Mutating a minibinder against a bacterial DinB family protein

A tryptophan stands out on one loop of this site, offering a broad aromatic face beside a proline. It belongs to the target, a bacterial DinB family protein, whose site also includes a histidine cluster on helices and a glycine-rich loop.

Target sequence: MYTSAALIDLHTRAHWSLQALYAHCSRFSQEELAREFAGFGVSSLREQFQHCISAEEYWVGVIHGRMDVNGEEPPLASIPELDAYRQQVAGRTLDYLNRASEQELNTPRTLLCWPNQERSLVPARIIGRLVTHLYQHQGQCTALCRLLGQPVNGLDFPLANELPSL

Starting binder, a helical design of 80 residues: SFQRKAYRIYKRLPFANAEELREAFDEIYAKFDDIVEGGDDDLKEAVAQVLEEIIKRAEELGGEEELIEEAKKLLEEVRQ

Structure prediction before any mutation:
């Protein structure tokens, strides 16, 4: 069973790590952010950043019964644009977590998933999925940073009692 | 993202003509090997669902046997 406070903390710390990665990536040109490397499935930093947040938006939409997959939005090309999108989506996730009861978070629900599939899913595990998905792709992003010649270290889940300002 | 592009392609496929079906298949094909190698589970499933819908529509149109065979090969590979 997951508490609302625990999920908020996990989500907040995951987004702090991602924000730190965005700050590092501000050193890249838009051409470098868009440069594709084979083998990652999501081939560039820019695409990785948009993919992660798009997936969070999708899963929270599934929780709300509003599976919004209205097609591809225009690519966001710059870190400021990607960060604005990140903040918007993270805010909606936090709004849900602040309002949800622990019982509803931990109770299986029948949810409509793309393309038109009903699944029995626990909302708390959906939050766990989107948080861990961010770190899965963060690992790929740090590899891409290295391939671009600007490695970044130590973006593991932060252990600090108070998260430093970025 | 490519996943959102796959969702958009999926929505158009029930109304696609033969040329549009080939275009949709080509978009999937261009990224297919990379997605199989490094894609997450949701991305692979999105590709699989698009391929299934391509096959379904191609069967409805008739005369698309080569496209159907190509799509079935990719579908089998992504679902392994």
């Amino acid at each position: 069973m997951y508490t609302s406070a625990a999920l908020i903390d996990l989500h907040t710390r995951a987004h702090w790590s991602l924000q730190a990665l965005y700050a590092h990536c501000s050193r890249f040109s838009q051409e470098e952010l868009a440069r594709e490397f084979a083998g990652f499935g999501v081939s560039s930093l820019r695409e990785q950043f948009q993919h992660c947040i798009s997936a969070e938006e999708y899963w929270v939409g599934v929780i709300h019964g509003r599976m919004d997959v209205n097609g591809e939005e225009p690519p966001l090309a710059s870190i400021p644009e990607l960060d604005a999108y990140r903040q918007q989506v993270a805010g909606r996730t936090l709004d849900y977590l602040n309002r949800a009861s622990e019982q509803e978070l931990n109770t299986p629900r029948t949810l409509l998933c793309w393309p038109n599939q009903e699944r029995s899913l626990v909302p708390a595990r959906i939050i766990g999925r989107l948080v861990t998905h961010l770190y899965q792709h963060q690992g790929q992003c740090t590899a891409l940073c290295r391939l671009l010649g600007q490695p970044v270290n130590g973006l593991d889940f932060p252990l600090a009692n108070e998260l430093p300002s970025l | 993202s490519f996943q959102r592009k796959a969702y958009r392609i999926y929505k158009r496929l029930p109304f696609a003509n033969a040329e549009e079906l080939r275009e949709a298949f080509d978009e999937i094909y261009a990224k297919f090997d990379d997605i199989v190698e490094g894609g997450d589970d949701d991305l692979k499933e999105a590709v699989a669902q698009v391929l299934e819908e391509i096959i379904k529509r191609a069967e409805e149109l008739g005369g698309e046997e080569e496209l159907i065979e190509e799509a079935k090969k990719l579908l089998e590979e992504v679902r392994q």

All structures and binding outcomes here are computed, not measured. Each variant is built on and compared with the template, meaning the best design so far. Mutated residues always belong to the binder.

The first variant combines Gln3→Tyr and Tyr7→Lys in helix 1. Gln3 grazes the target's His51, while Tyr7 rests on its Val69 and Trp114. The variant is predicted to bind more strongly and becomes the template. Tyr3 still only brushes His51, and Lys7 keeps the Trp114 contact but loses Val69. Lysine can lie well against an aromatic ring, but these contacts do not explain the gain or assign it to either mutation.

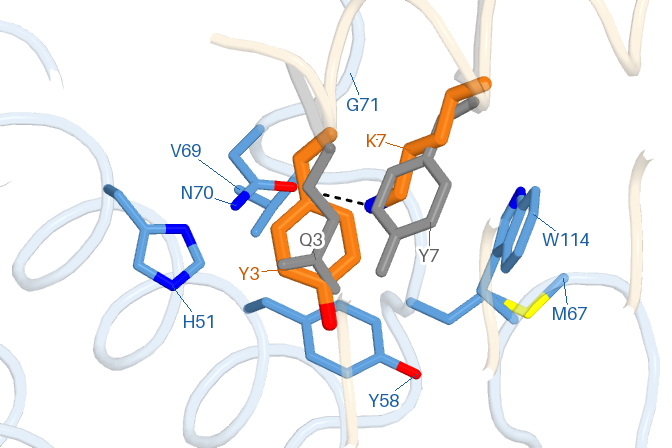
Gln3→Tyr and Tyr7→Lys near the target's His51, Val69 and Trp114, with old side chains gray, new ones orange and target residues blue. Here and below, any dashes link polar atoms that lie close in one sampled model; the description keeps to bonds found in a majority of the models.

Next come Phe2→Tyr and Asp42→Gln. Phe2, in helix 1, hydrogen-bonds through its backbone to the target's Glu47. Asp42, in helix 3, packs against and hydrogen-bonds to the target's Trp59 and forms a salt bridge with its Arg129. Predicted binding is far weaker than the template's. No reliable pose emerges; the lost charge is a suspect, though Tyr2 could contribute.

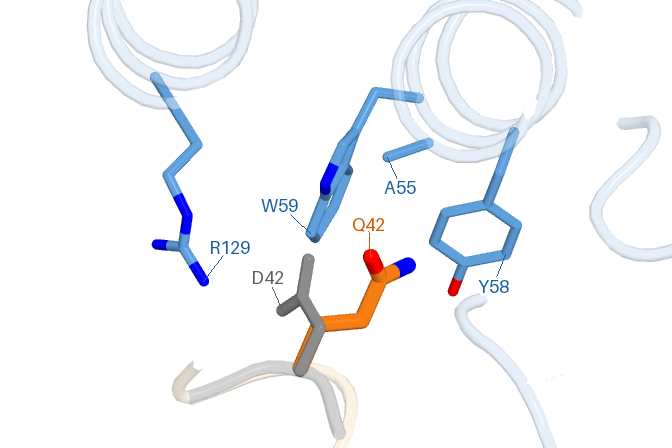
Asp42→Gln, overlaid on the template's pose, near the target's Trp59 and Arg129.

Asp42→Tyr alone replaces that same partner of Trp59 and Arg129. For predicted binding, it is severely detrimental. Again the binder has no dependable placement, plausibly because a bulky neutral ring cannot stand in for a compact carboxylate.

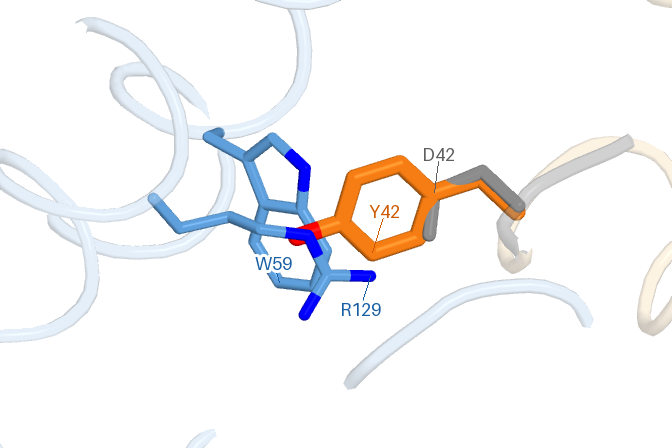
Asp42→Tyr, overlaid on the template's pose, beside the target's Trp59 and Arg129.

Asp42→Gln now appears by itself, putting an amide where the acid meets Trp59 and Arg129. This variant is probably much the weaker binder. Gln42 only skims the target's Ala55, Tyr58 and Trp59, without the hydrogen bond or salt bridge. Two backbone links also vanish: binder Asp34 to target Gly41, and binder Gly38 to target Gln140. Polarity without charge seems insufficient, and this mutation could account for the earlier loss without Tyr2.

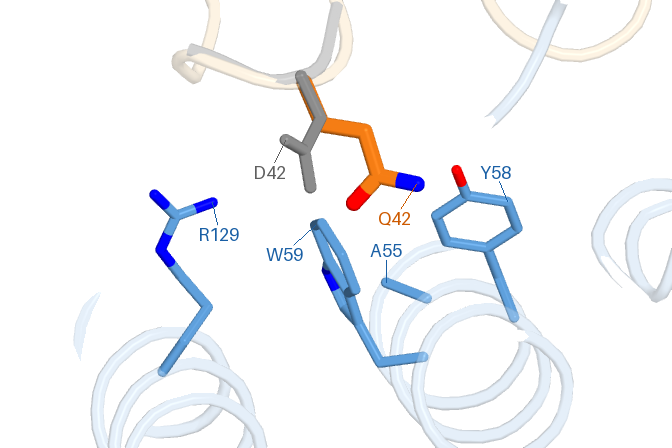
Asp42→Gln among the target's Ala55, Tyr58, Trp59 and Arg129.

Asp34→Asn alters a helix 2 residue that lies against the target's Ala38 and Gly39, hydrogen-bonds to the Gly39 backbone and makes the Gly41 link. It produces far looser predicted binding. Asn34 retains only the Gly41 link, and the Gln140 link disappears. Since the two side chains are similar in size, the loop probably prefers a carboxylate, a strong acceptor for backbone NH groups.

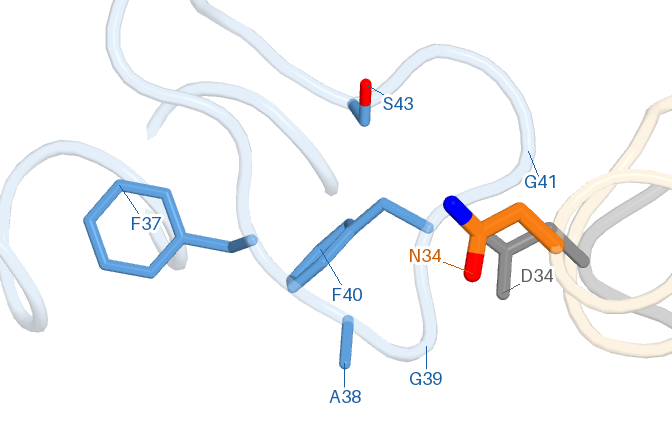
Asp34→Asn against the target loop containing Ala38, Gly39 and Gly41.

Glu37→Asp is paired with Asp42→Tyr. Glu37, in helix 2, lightly touches the target's Gly39, and Asp42 holds Trp59 and Arg129. With both mutations in place, the target is expected to be engaged far worse. Asp37 has no steady partner, Tyr42 settles against the target's Ala55, and the Gly41 and Gln140 links are lost. Tyr42 is already very costly alone, so little can be concluded about Asp37.

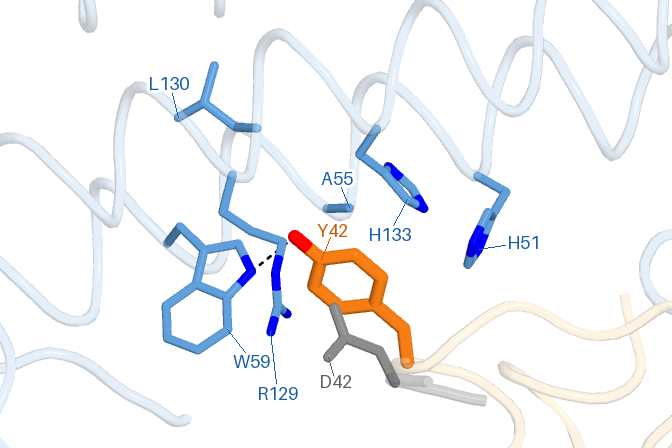
Asp42→Tyr near the target's Ala55, Trp59 and Arg129.

Leu43→Val shortens a helix 3 side chain that packs against the target's His51. The variant is predicted to bind less strongly than the template. Val43 hardly reaches the histidine, and the Gly41 and Gln140 links go. Leucine's extra length likely fills this space better, and valine is also less comfortable in a helix.

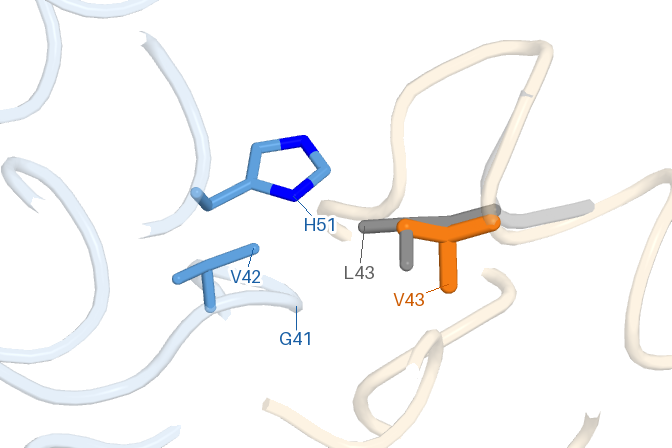
Leu43→Val beside the target's Gly41, Val42 and His51.

Tyr10→Trp and Asp40→Glu come together. Tyr10, in helix 1, covers the target's Trp114 and Pro115; Asp40, in a loop, hydrogen-bonds to its His51, His133 and His137. Predicted binding is roughly equivalent, and the template stays. Both replacements keep their contacts, suggesting that an aromatic ring and an acid matter more here than exact size. The Gly41 and Gln140 links and Asp42's hydrogen bond to Trp59 drop out, so losing these need not mean a worse outcome.

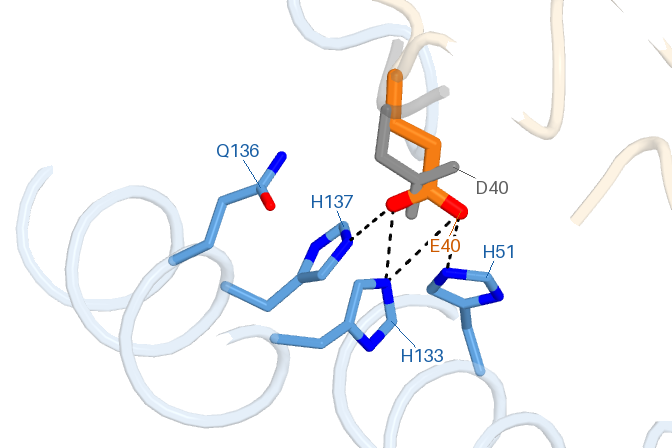
Asp40→Glu among the target's His51, His133, Gln136 and His137.

Another variant carries Lys7→Leu, Lys31→Asn and Gln49→Phe. Lys7 lies on the target's Trp114, Lys31 in helix 2 grazes its Glu36 and Ser43, and Gln49 in helix 3 meets Trp114 and Pro115. The combination is detrimental to predicted binding. Leu7 touches the target's Asn70 and Trp114, Asn31 has no lasting contact, and Phe49 keeps glutamine's partners. Binder Asp40 and Leu43 gain packing while the Gly41 link is lost. Removing two positive charges near acidic target residues might hurt, but no mutation is isolated.

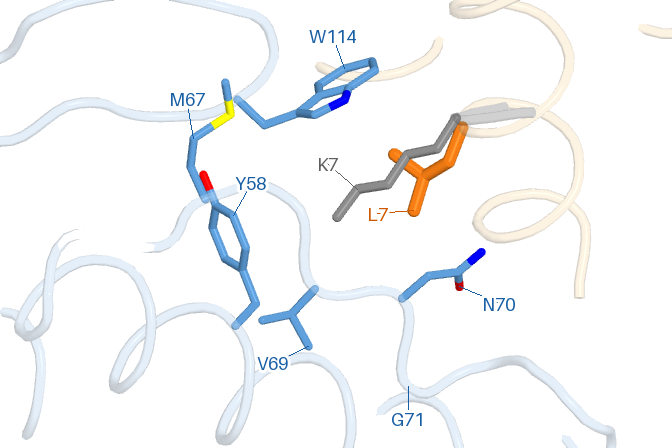
Lys7→Leu near the target's Val69, Asn70 and Trp114.

Gly38→Trp adds a large side chain to the loop residue whose backbone bonds to the target's Gln140. This is probably a far weaker binder than the template. Trp38 packs against the target's Gly39 and Phe40 and hydrogen-bonds to the Gly39 backbone, but the Gln140 and Gly41 links are gone. The loop may need glycine's small size or unusual backbone freedom more than added contact.

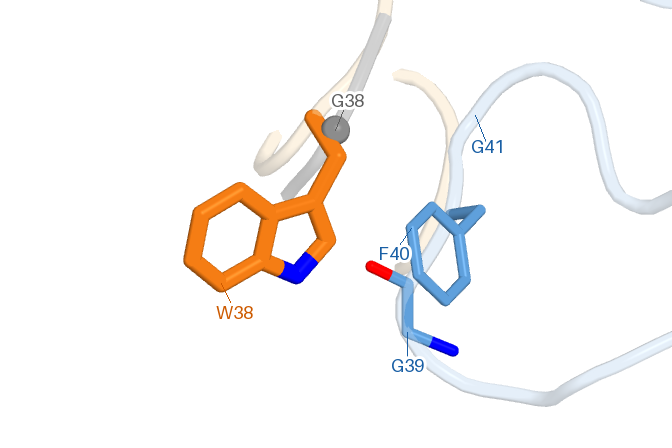
Gly38→Trp against the target's Gly39, Phe40 and Gly41.

Asp42→Lys reverses the charge facing the target's Trp59 and Arg129. It produces much looser predicted binding, with no trustworthy pose. Repulsion from Arg129 is plausible, although the neutral replacements suggest that removing the acid is damaging enough.

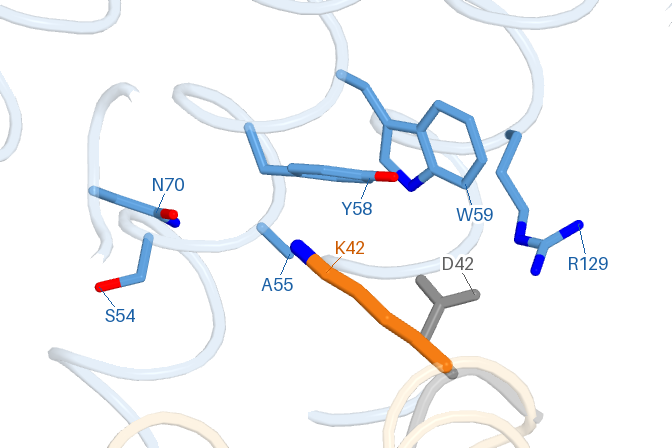
Asp42→Lys, overlaid on the template's pose, near the target's Trp59 and Arg129.

Lys7→Ile and Asp40→Ser change a residue resting on the target's Trp114 and the acid held by its histidines. The target is expected to be engaged far worse than by the template, and the pose is uncertain. Serine is short and uncharged, so it probably cannot span the histidines as aspartate and glutamate do, but Ile7 may share responsibility.

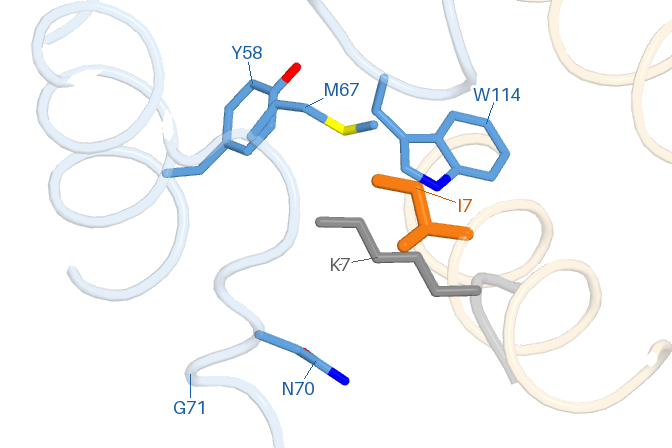
Lys7→Ile near the target's Asn70 and Trp114.

Gln49→Phe returns alone, at the position contacting the target's Trp114 and Pro115. The variant is predicted to bind more strongly and becomes the template. Phe49 keeps both partners and also reaches the target's Gln117. A flat, nonpolar ring likely complements tryptophan and proline better than an amide does. The earlier triple variant's loss therefore probably involves Leu7, Asn31 or both.

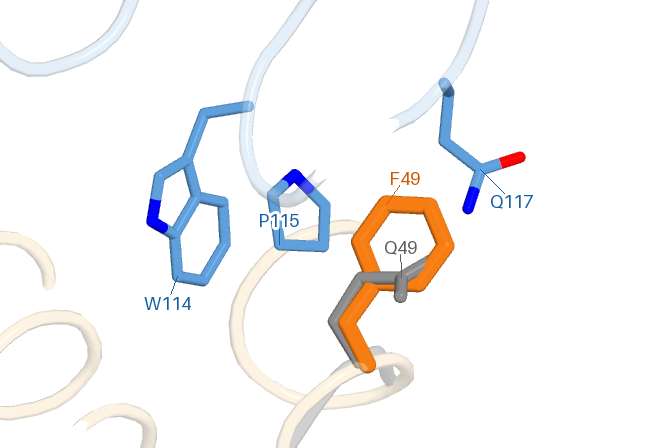
Gln49→Phe beside the target's Trp114, Pro115 and Gln117.

Lys7→Tyr is combined with Gly38→Ser. In this template, Lys7 hydrogen-bonds to the backbone of the target's Val69 and contacts Asn70 and Trp114, while Gly38 makes the Gln140 link. Predicted binding is far weaker, and no convincing pose is found. The starting design docks with Tyr7, which casts suspicion on Ser38 and fits a need for glycine, though the effects are not separated.

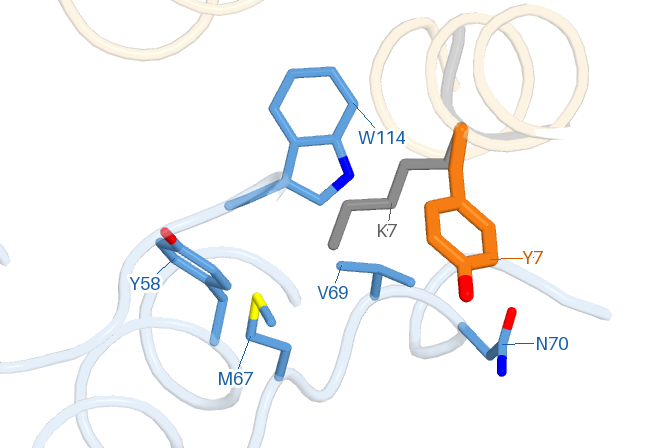
Lys7→Tyr near the target's Val69, Asn70 and Trp114.

Glu65→Asp shortens a helix 4 residue with no steady target contact. For predicted binding it is about neutral, and the template is unchanged. Asp65 also stays clear of the target, as might be expected for a conservative swap outside the interface.

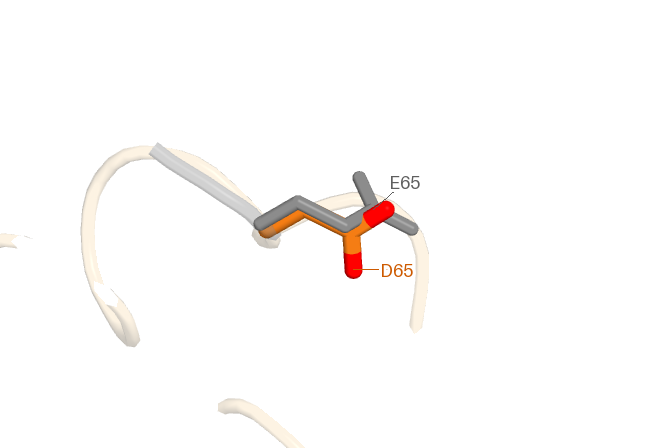
Glu65→Asp, with no target residue close enough to draw.

Tyr29→Leu, Glu37→Tyr and Ala46→Met arrive together. In helix 2, Tyr29 has no steady target contact and Glu37 skims the target's Gly39; in helix 3, Ala46 touches its Trp114. This variant is probably the stronger binder, and it becomes the template. Leu29 and Tyr37 make no lasting contacts, while Met46 lies on Trp114. Binder Tyr3 gains contacts with the target's Val69 backbone and Glu72, and binder Ile35 with Gly41, while Ser1 and Lys7 give up some of theirs. Methionine may cover the tryptophan more fully than alanine, but the gain belongs to the combination.

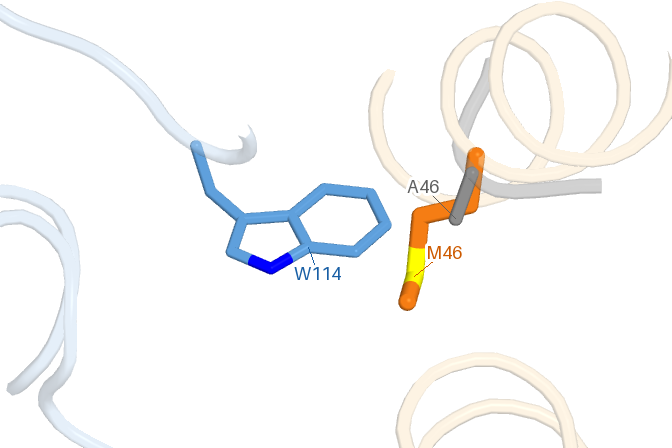
Ala46→Met against the target's Trp114.

That design is the best overall, carrying Gln3→Tyr, Tyr7→Lys, Tyr29→Leu, Glu37→Tyr, Ala46→Met and Gln49→Phe. It is predicted to bind far better than the start, with a confidently modelled interface.

Final sequence: SFYRKAKRIYKRLPFANAEELREAFDEILAKFDDIVYGGDDDLKEMVAFVLEEIIKRAEELGGEEELIEEAKKLLEEVRQ

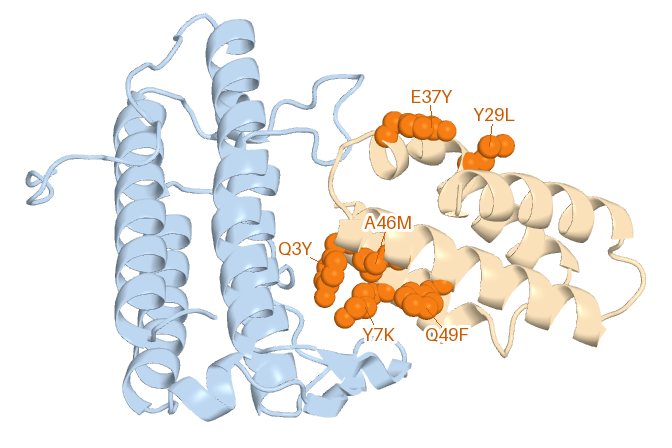
The final complex, with the target pale blue, the binder pale orange and side chains that differ from the start as orange spheres.

The predictions favor a binder that holds the target's polar features with acids: Asp42 for Trp59 and Arg129, Asp34 for the glycine-rich loop, and aspartate or apparently glutamate at 40 for His51, His133 and His137. They favor keeping Gly38 near the target's Gln140 and Leu43 against His51. Around the target's Trp114 and Pro115, they favor Phe49 and an aromatic residue at 10, with Lys7 and Met46 supported only in combinations. The changes they argue against most clearly are a neutral or positive residue at binder position 42, an amide at 34, bulk at 38 and a shorter side chain at 43.